The site considered here, on a protein-tyrosine-phosphatase from Burkholderiales, poses a problem of mixed chemistry. It consists mostly of loops, where hydrophobic and aromatic side chains lie among charged groups and exposed backbone, and an antibody Fv must accommodate them together. All structures and binding outcomes described here are computed, and none has been measured.

Target sequence: MTSILTLCLGNICRSPLAQVVLARQLLGHSVSSAGLSAMVGYGADPLSIEVAQAHGLDLRGHRAQQVTLPLCQQADLILVMEETQRPWLEQRFPIVRGKVFRIGHYGGFDVEDPYGKSFEEFERAYAAIVQGAADWVERIHKL

Starting Fv: VH: QVQLVQSGAEVKKPGASVKVSCKAFGYTFDWHLLHWVRQAPGQGLEWVGWILPDDGETNYAQKFQGRVTMTRDTSISTAYMELSRLRSDDTAVYYCARIGSDAGTSTIWGQGTMVTVSS VL: DIQMTQSPSSVSASVGDRVTIACRASESVHRFFNWYQQRPGKAPQLLIYAASDLASGVPSRFSGSGSGTDFTLTINSLQPEDFATYYCQQLVGGTQTFGGGTKLEIK

Computed backbone of the complex, before any changes:
Amino acid sequence: MTSILTLCLGNICRSPLAQVVLARQLLGHSVSSAGLSAMVGYGADPLSIEVAQAHGLDLRGHRAQQVTLPLCQQADLILVMEETQRPWLEQRFPIVRGKVFRIGHYGGFDVEDPYGKSFEEFERAYAAIVQGAADWVERIHKL
Amino acid sequence: QVQLVQSGAEVKKPGASVKVSCKAFGYTFDWHLLHWVRQAPGQGLEWVGWILPDDGETNYAQKFQGRVTMTRDTSISTAYMELSRLRSDDTAVYYCARIGSDAGTSTIWGQGTMVTVSS
Amino acid sequence: DIQMTQSPSSVSASVGDRVTIACRASESVHRFFNWYQQRPGKAPQLLIYAASDLASGVPSRFSGSGSGTDFTLTINSLQPEDFATYYCQQLVGGTQTFGGGTKLEIK
């Protein structure tokens, strides 16, 4: 069983979406999310809830949390949204080196931050998350 | 219409406690952080803390630890802030505010409650 | 804790002027950053969210810029109703912190 942690900046837009997308496809695995600079205690962004709902996913129970050393230690795999987030995390928690990857790793892409932007930007983030998640689910099932 | 309505002005003596209420209308009270922010006369805004009404989780500014208690009654969509061992420098207008995750479409402030501490 | 430093503390200006107000965070808050307007005797009102986006009903003469640590509020062609106190706020972490405020007074 693989324990996966998804990370973005605020833990309100991207990493909660990534968490529920992965969890739906990884039954018997643990998927959690956190933020590098989290809006602690807040629910998911209203537009993230809307885009998730449009695709049969429910984010209404999400509460933002700050990434911590214990969360990083518990994770077997850590998925960030943008390449620049990886060295930030590794410098803060050196023990995570070797298990931090961009969710778009296999496709060579970042998931851009849709915070404060239109629903179309949230749909683009969702589509990118789905693609990255699918690539990772394939690799995880082969382990 | 989304609205926060606060209890009326209070006059207290040093050493007493005050409890301010904030009633929410027009949204699901349980799922949104409710902040308390105060403003002493002629001074800036000072964050006191927040409560999540769903489970009652709180987060207080360090300055108020041990003197502030935030509670709620979800059956009447009402939050409370109690400040104990009052001193003259606690004289301020106390606001409740819902500051949403996207801030721009979800943020509302109560009208404020004046608390005066004097002997 | 993230410290918010707002400058200037006060400014005198005339109707029609352009005014710039600055806010600096002690560490990056990215775009999790708001501006508020407070008129005398009133509760604060959201002016700008996500560093640069106008809140509903806010006139286009207001603009916000910046990300990370350095933020600016600009008011173009100052109007009589703009004489108020302005506050910045960050939303990162579990705490909410405000700048010290900028009082905009008529000259």

Numbering runs sequentially along each chain and follows no antibody scheme. Antibody residues are marked heavy-chain or light-chain, and unmarked residues are the target's. Each variant is compared with its parent, the best design at that point.

Heavy-chain L33F replaces a CDR-H1 leucine that rests against G41 and Y42. When this swap is applied, binding is predicted to weaken sharply. No reliable pose emerges, possibly because the rigid ring does not fit where leucine does.

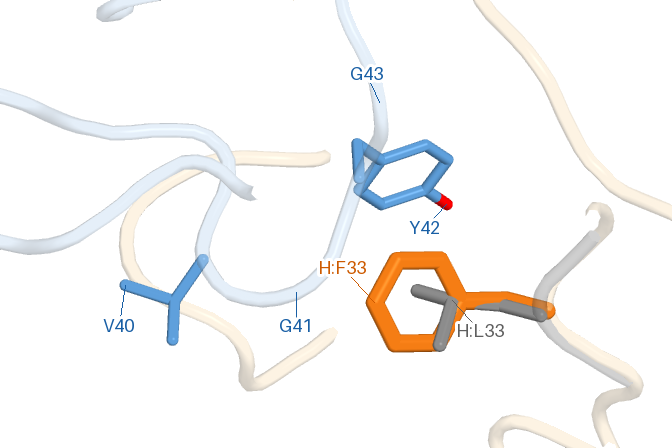
Heavy-chain L33F is overlaid on the parent's pose near G41 and Y42, with the old side chain gray, the new one orange and target residues blue. Each close-up shows one of several predicted models, with close polar atoms joined by dashes; a bond that most other predictions lack is treated as absent in the text.

Light-chain F32Q exchanges a CDR-L1 phenylalanine that contacts L9, G10, M39 and Y115. As far as predicted binding goes, the swap is highly detrimental. The complex cannot be modelled with confidence, but a polar amide is probably a poor substitute for a ring on this largely nonpolar patch.

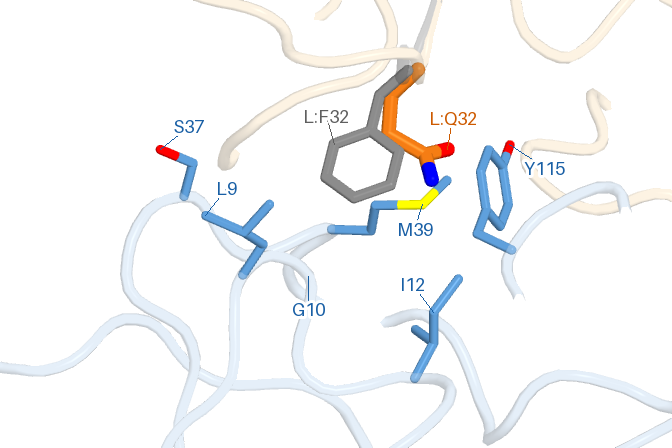
Light-chain F32Q is overlaid on the parent's pose beside L9, G10, M39 and Y115.

Light-chain G93V alters a CDR-L3 glycine whose backbone hydrogen-bonds to that of A38 and V40. The resulting Fv is expected to bind far more loosely than the parent. Its placement is uncertain, though so close an approach of backbones plausibly leaves no room for a branched side chain.

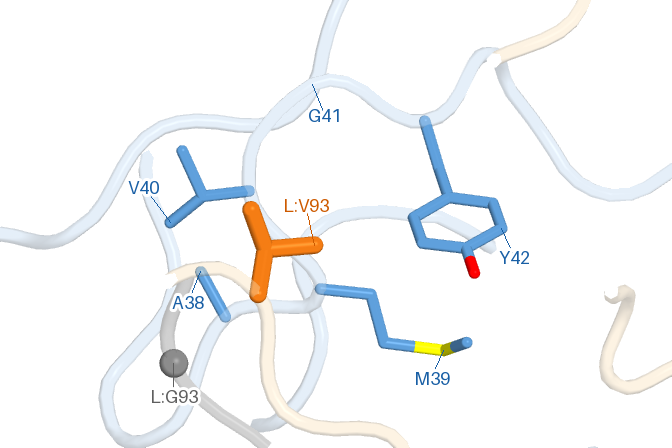
Light-chain G93V is overlaid on the parent's pose beside A38, M39 and V40.

Light-chain D53N changes a CDR-L2 aspartate that only grazes G116. Taken alone, this variant is predicted to bind much more tightly, and it becomes the parent. The asparagine hydrogen-bonds to the backbone of G116. An amide can donate a hydrogen bond where a carboxylate cannot, and is easier to desolvate, which may explain the gain.

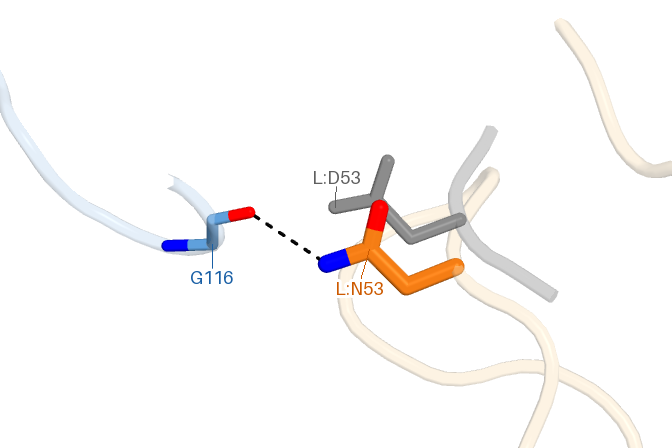
Light-chain D53N is shown beside G116.

Heavy-chain L33N puts a small amide in place of the leucine lying against G41 and Y42. Relative to the parent, modelled binding is weaker. The asparagine scarcely reaches either residue, although light-chain Q96 gains packing against Y42. Together with the phenylalanine result, this suggests a position suited to moderate aliphatic bulk.

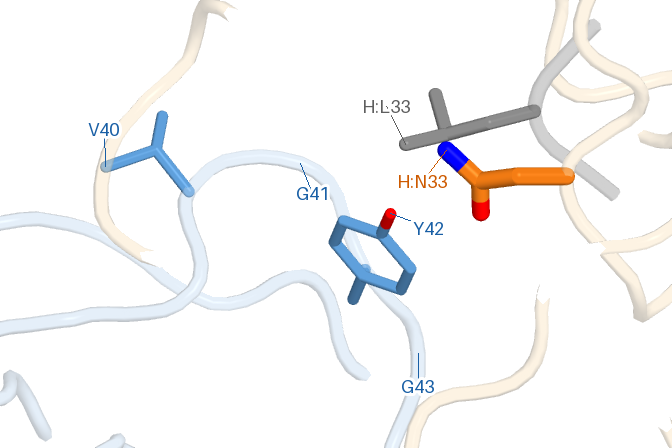
Heavy-chain L33N is shown near G41 and Y42.

Heavy-chain S101V replaces a CDR-H3 serine that touches M39 and Y42 and hydrogen-bonds through its backbone to Y115. The calculations indicate that the swap is roughly neutral toward complex formation, so serine stays. Valine preserves these interactions and also reaches I12 and D45. The added contacts bring no evident benefit, perhaps because covering a carboxylate offsets the extra packing.

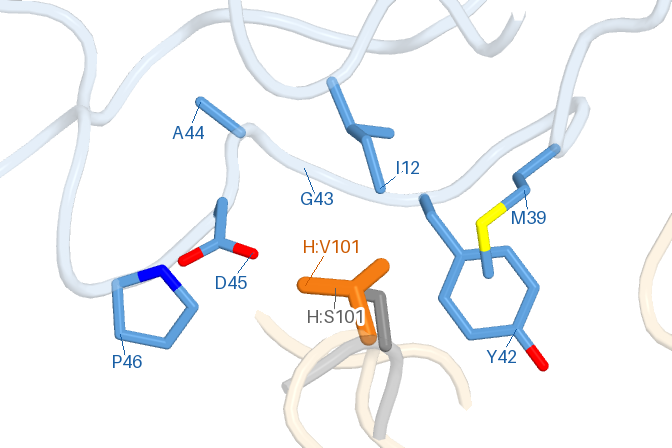
Heavy-chain S101V is shown among I12, M39, Y42 and D45.

Heavy-chain I99E introduces an acid at a CDR-H3 isoleucine that merely brushes Y42 in the parent. With this swap, association is expected to weaken greatly. Glutamate settles against Y42, but heavy-chain H35 loses its hydrogen bond to that tyrosine, while heavy-chain L33 and S101 lose contact with G41 and M39, respectively. A partly buried charge may disturb its neighbours.

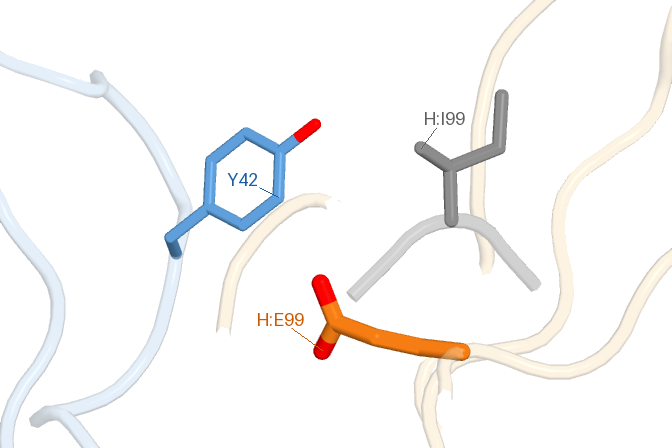
Heavy-chain I99E is shown beside Y42.

Heavy-chain I99G removes the side chain of the same isoleucine at the edge of Y42. For computed binding, the swap is detrimental. Contact with Y42 remains marginal, so the contacts do not explain the loss. Both swaps here are consistent with isoleucine supporting the antibody's own structure.

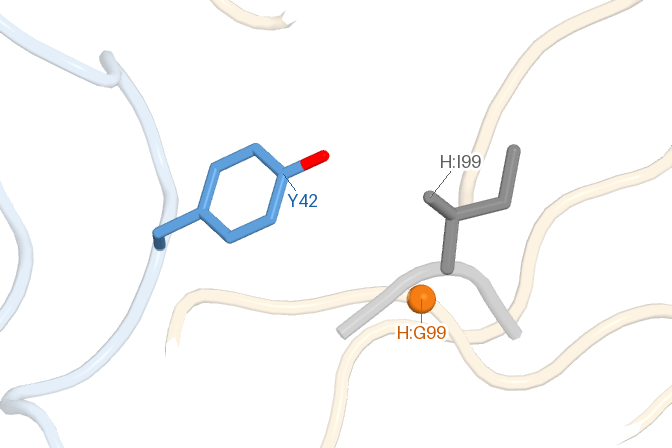
Heavy-chain I99G is shown beside Y42.

Light-chain F32S substitutes serine for the ring that meets L9, G10, M39 and Y115. The result is predicted to be a far looser binder than the parent. As with glutamine, no dependable pose is obtained, which suggests that this patch needs a broad hydrophobic partner.

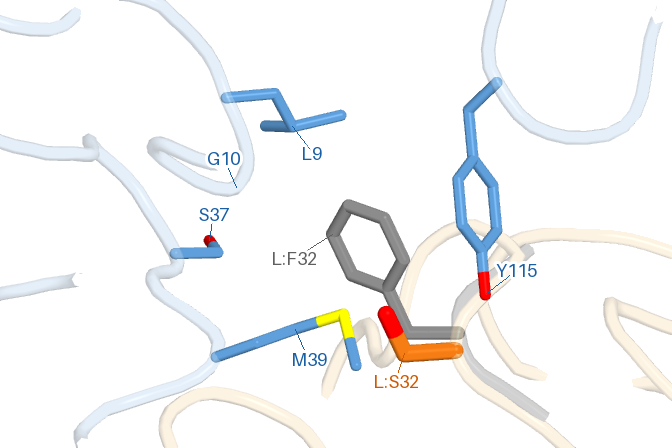
Light-chain F32S is overlaid on the parent's pose near L9, G10, M39 and Y115.

Light-chain L91D changes a CDR-L3 leucine in contact with M39. On its own, this swap is expected to leave the Fv binding much less tightly. The bound arrangement is unresolved, but pressing a carboxylate against methionine would probably cost hydration with little return.

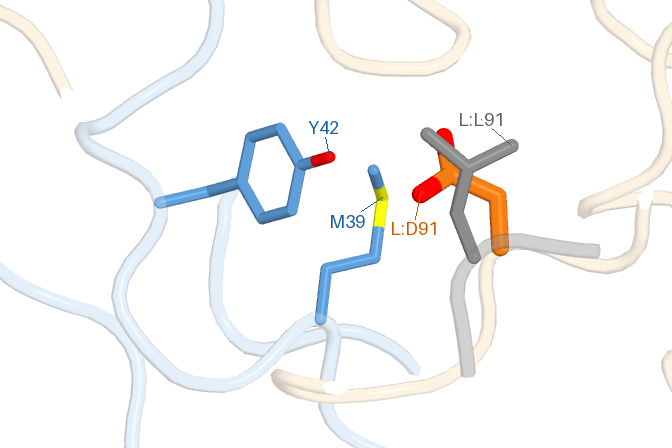
Light-chain L91D is overlaid on the parent's pose near M39 and Y42.

Heavy-chain T105R lengthens a CDR-H3 residue that has no consistent contact with the target. Against the parent, predicted binding is stronger, and the swap is carried forward. Arginine hydrogen-bonds to the backbone of G116 and K117, apparently spanning a gap that threonine cannot. Heavy-chain D55 and E57 also regain salt bridges to R63 seen in the starting design, while heavy-chain S101 trades its M39 and Y115 contacts for a hydrogen bond to the G43 backbone.

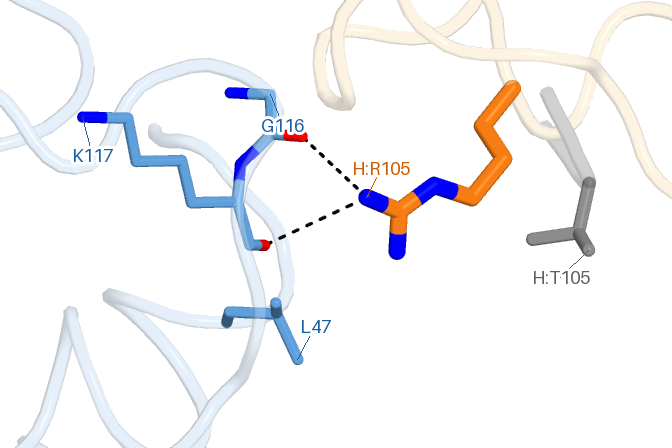
Heavy-chain T105R is shown near L47, G116 and K117, with the parent overlaid on the new pose.

Light-chain Q96M replaces a CDR-L3 glutamine that hydrogen-bonds to Y42. By calculation, complex formation is about as favorable as before, and glutamine is retained. Methionine makes no persistent target contact, and heavy-chain W31 parts from R60. The lost hydrogen bond therefore seems to contribute little on balance.

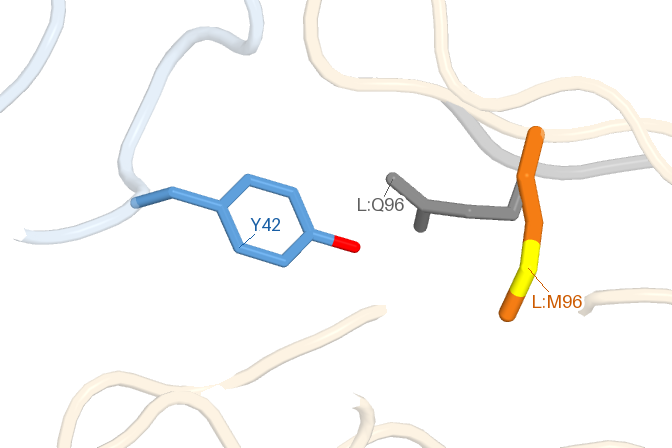
Light-chain Q96M is shown beside Y42.

Heavy-chain D102T exchanges a CDR-H3 aspartate that lies against P46. When it is applied, binding is predicted to strengthen, and this variant becomes the parent. Threonine hydrogen-bonds to D45, so the likely benefit is a neutral donor in place of an acid near another acid. Heavy-chain I99 regains a backbone hydrogen bond to Y42, and heavy-chain S101 returns from G43 to M39 and Y115. Heavy-chain W31 and A103 lose contact with R60 and Y115, respectively.

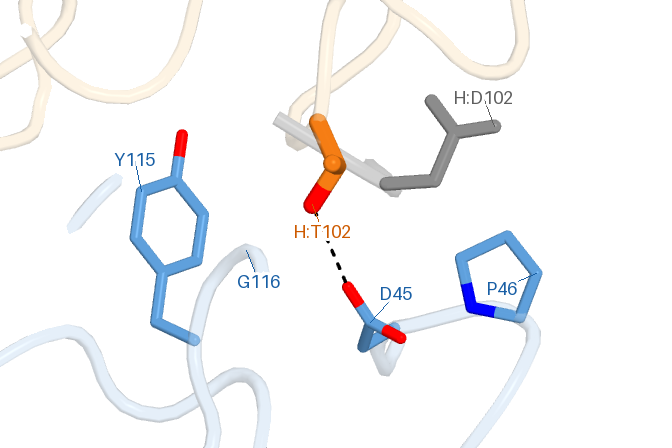
Heavy-chain D102T is shown near D45 and P46.

Light-chain L91W places an indole where leucine meets M39. In terms of modelled binding, the swap is severely detrimental. Tryptophan touches M39, Y42 and Y115, but heavy-chain S101 loses M39, light-chain H30 loses its packing against S37, and light-chain R31 loses its hydrogen bond to the Y115 backbone. The larger ring probably displaces its neighbours, and the aspartate result suggests that polarity matters here as well as size.

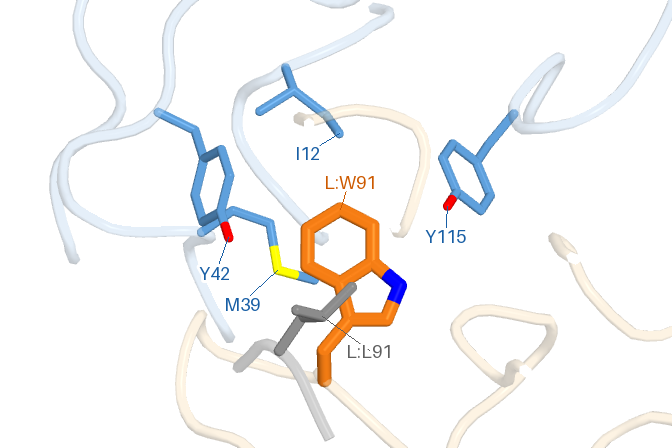
Light-chain L91W is shown among I12, M39, Y42 and Y115.

The best design overall is light-chain D53N + heavy-chain T105R + heavy-chain D102T. It is predicted to bind far better than the starting Fv, with a confidently modelled interface.

Final Fv: VH: QVQLVQSGAEVKKPGASVKVSCKAFGYTFDWHLLHWVRQAPGQGLEWVGWILPDDGETNYAQKFQGRVTMTRDTSISTAYMELSRLRSDDTAVYYCARIGSTAGRSTIWGQGTMVTVSS VL: DIQMTQSPSSVSASVGDRVTIACRASESVHRFFNWYQQRPGKAPQLLIYAASNLASGVPSRFSGSGSGTDFTLTINSLQPEDFATYYCQQLVGGTQTFGGGTKLEIK

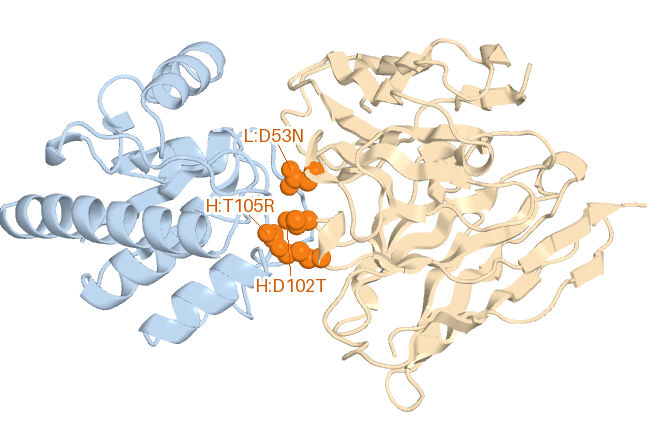
The final complex is shown with the target pale blue, the Fv pale orange and the side chains that differ from the start as orange spheres.

For this target, the predictions favor a closely fitted hydrophobic centre: an aromatic ring at light-chain 32 against L9, M39 and Y115, leucine at light-chain 91 against M39, and leucine at heavy-chain 33 against G41 and Y42. They also favor keeping glycine at light-chain 93 for backbone pairing and isoleucine at heavy-chain 99. Heavy-chain 101 tolerates valine and light-chain 96 tolerates methionine, without gain.

Around that centre, the preference is for hydrogen-bond donors: asparagine at light-chain 53 for the G116 backbone, threonine at heavy-chain 102 for D45, and arginine at heavy-chain 105, which in the final model forms a salt bridge with D45, touches L47 and bonds to the K117 backbone. Heavy-chain D55 and E57 pair with R63, though no variant tests them. The predictions disfavor acids near D45 or G116, polar replacements for the central hydrophobic residues, and large rings in place of either leucine.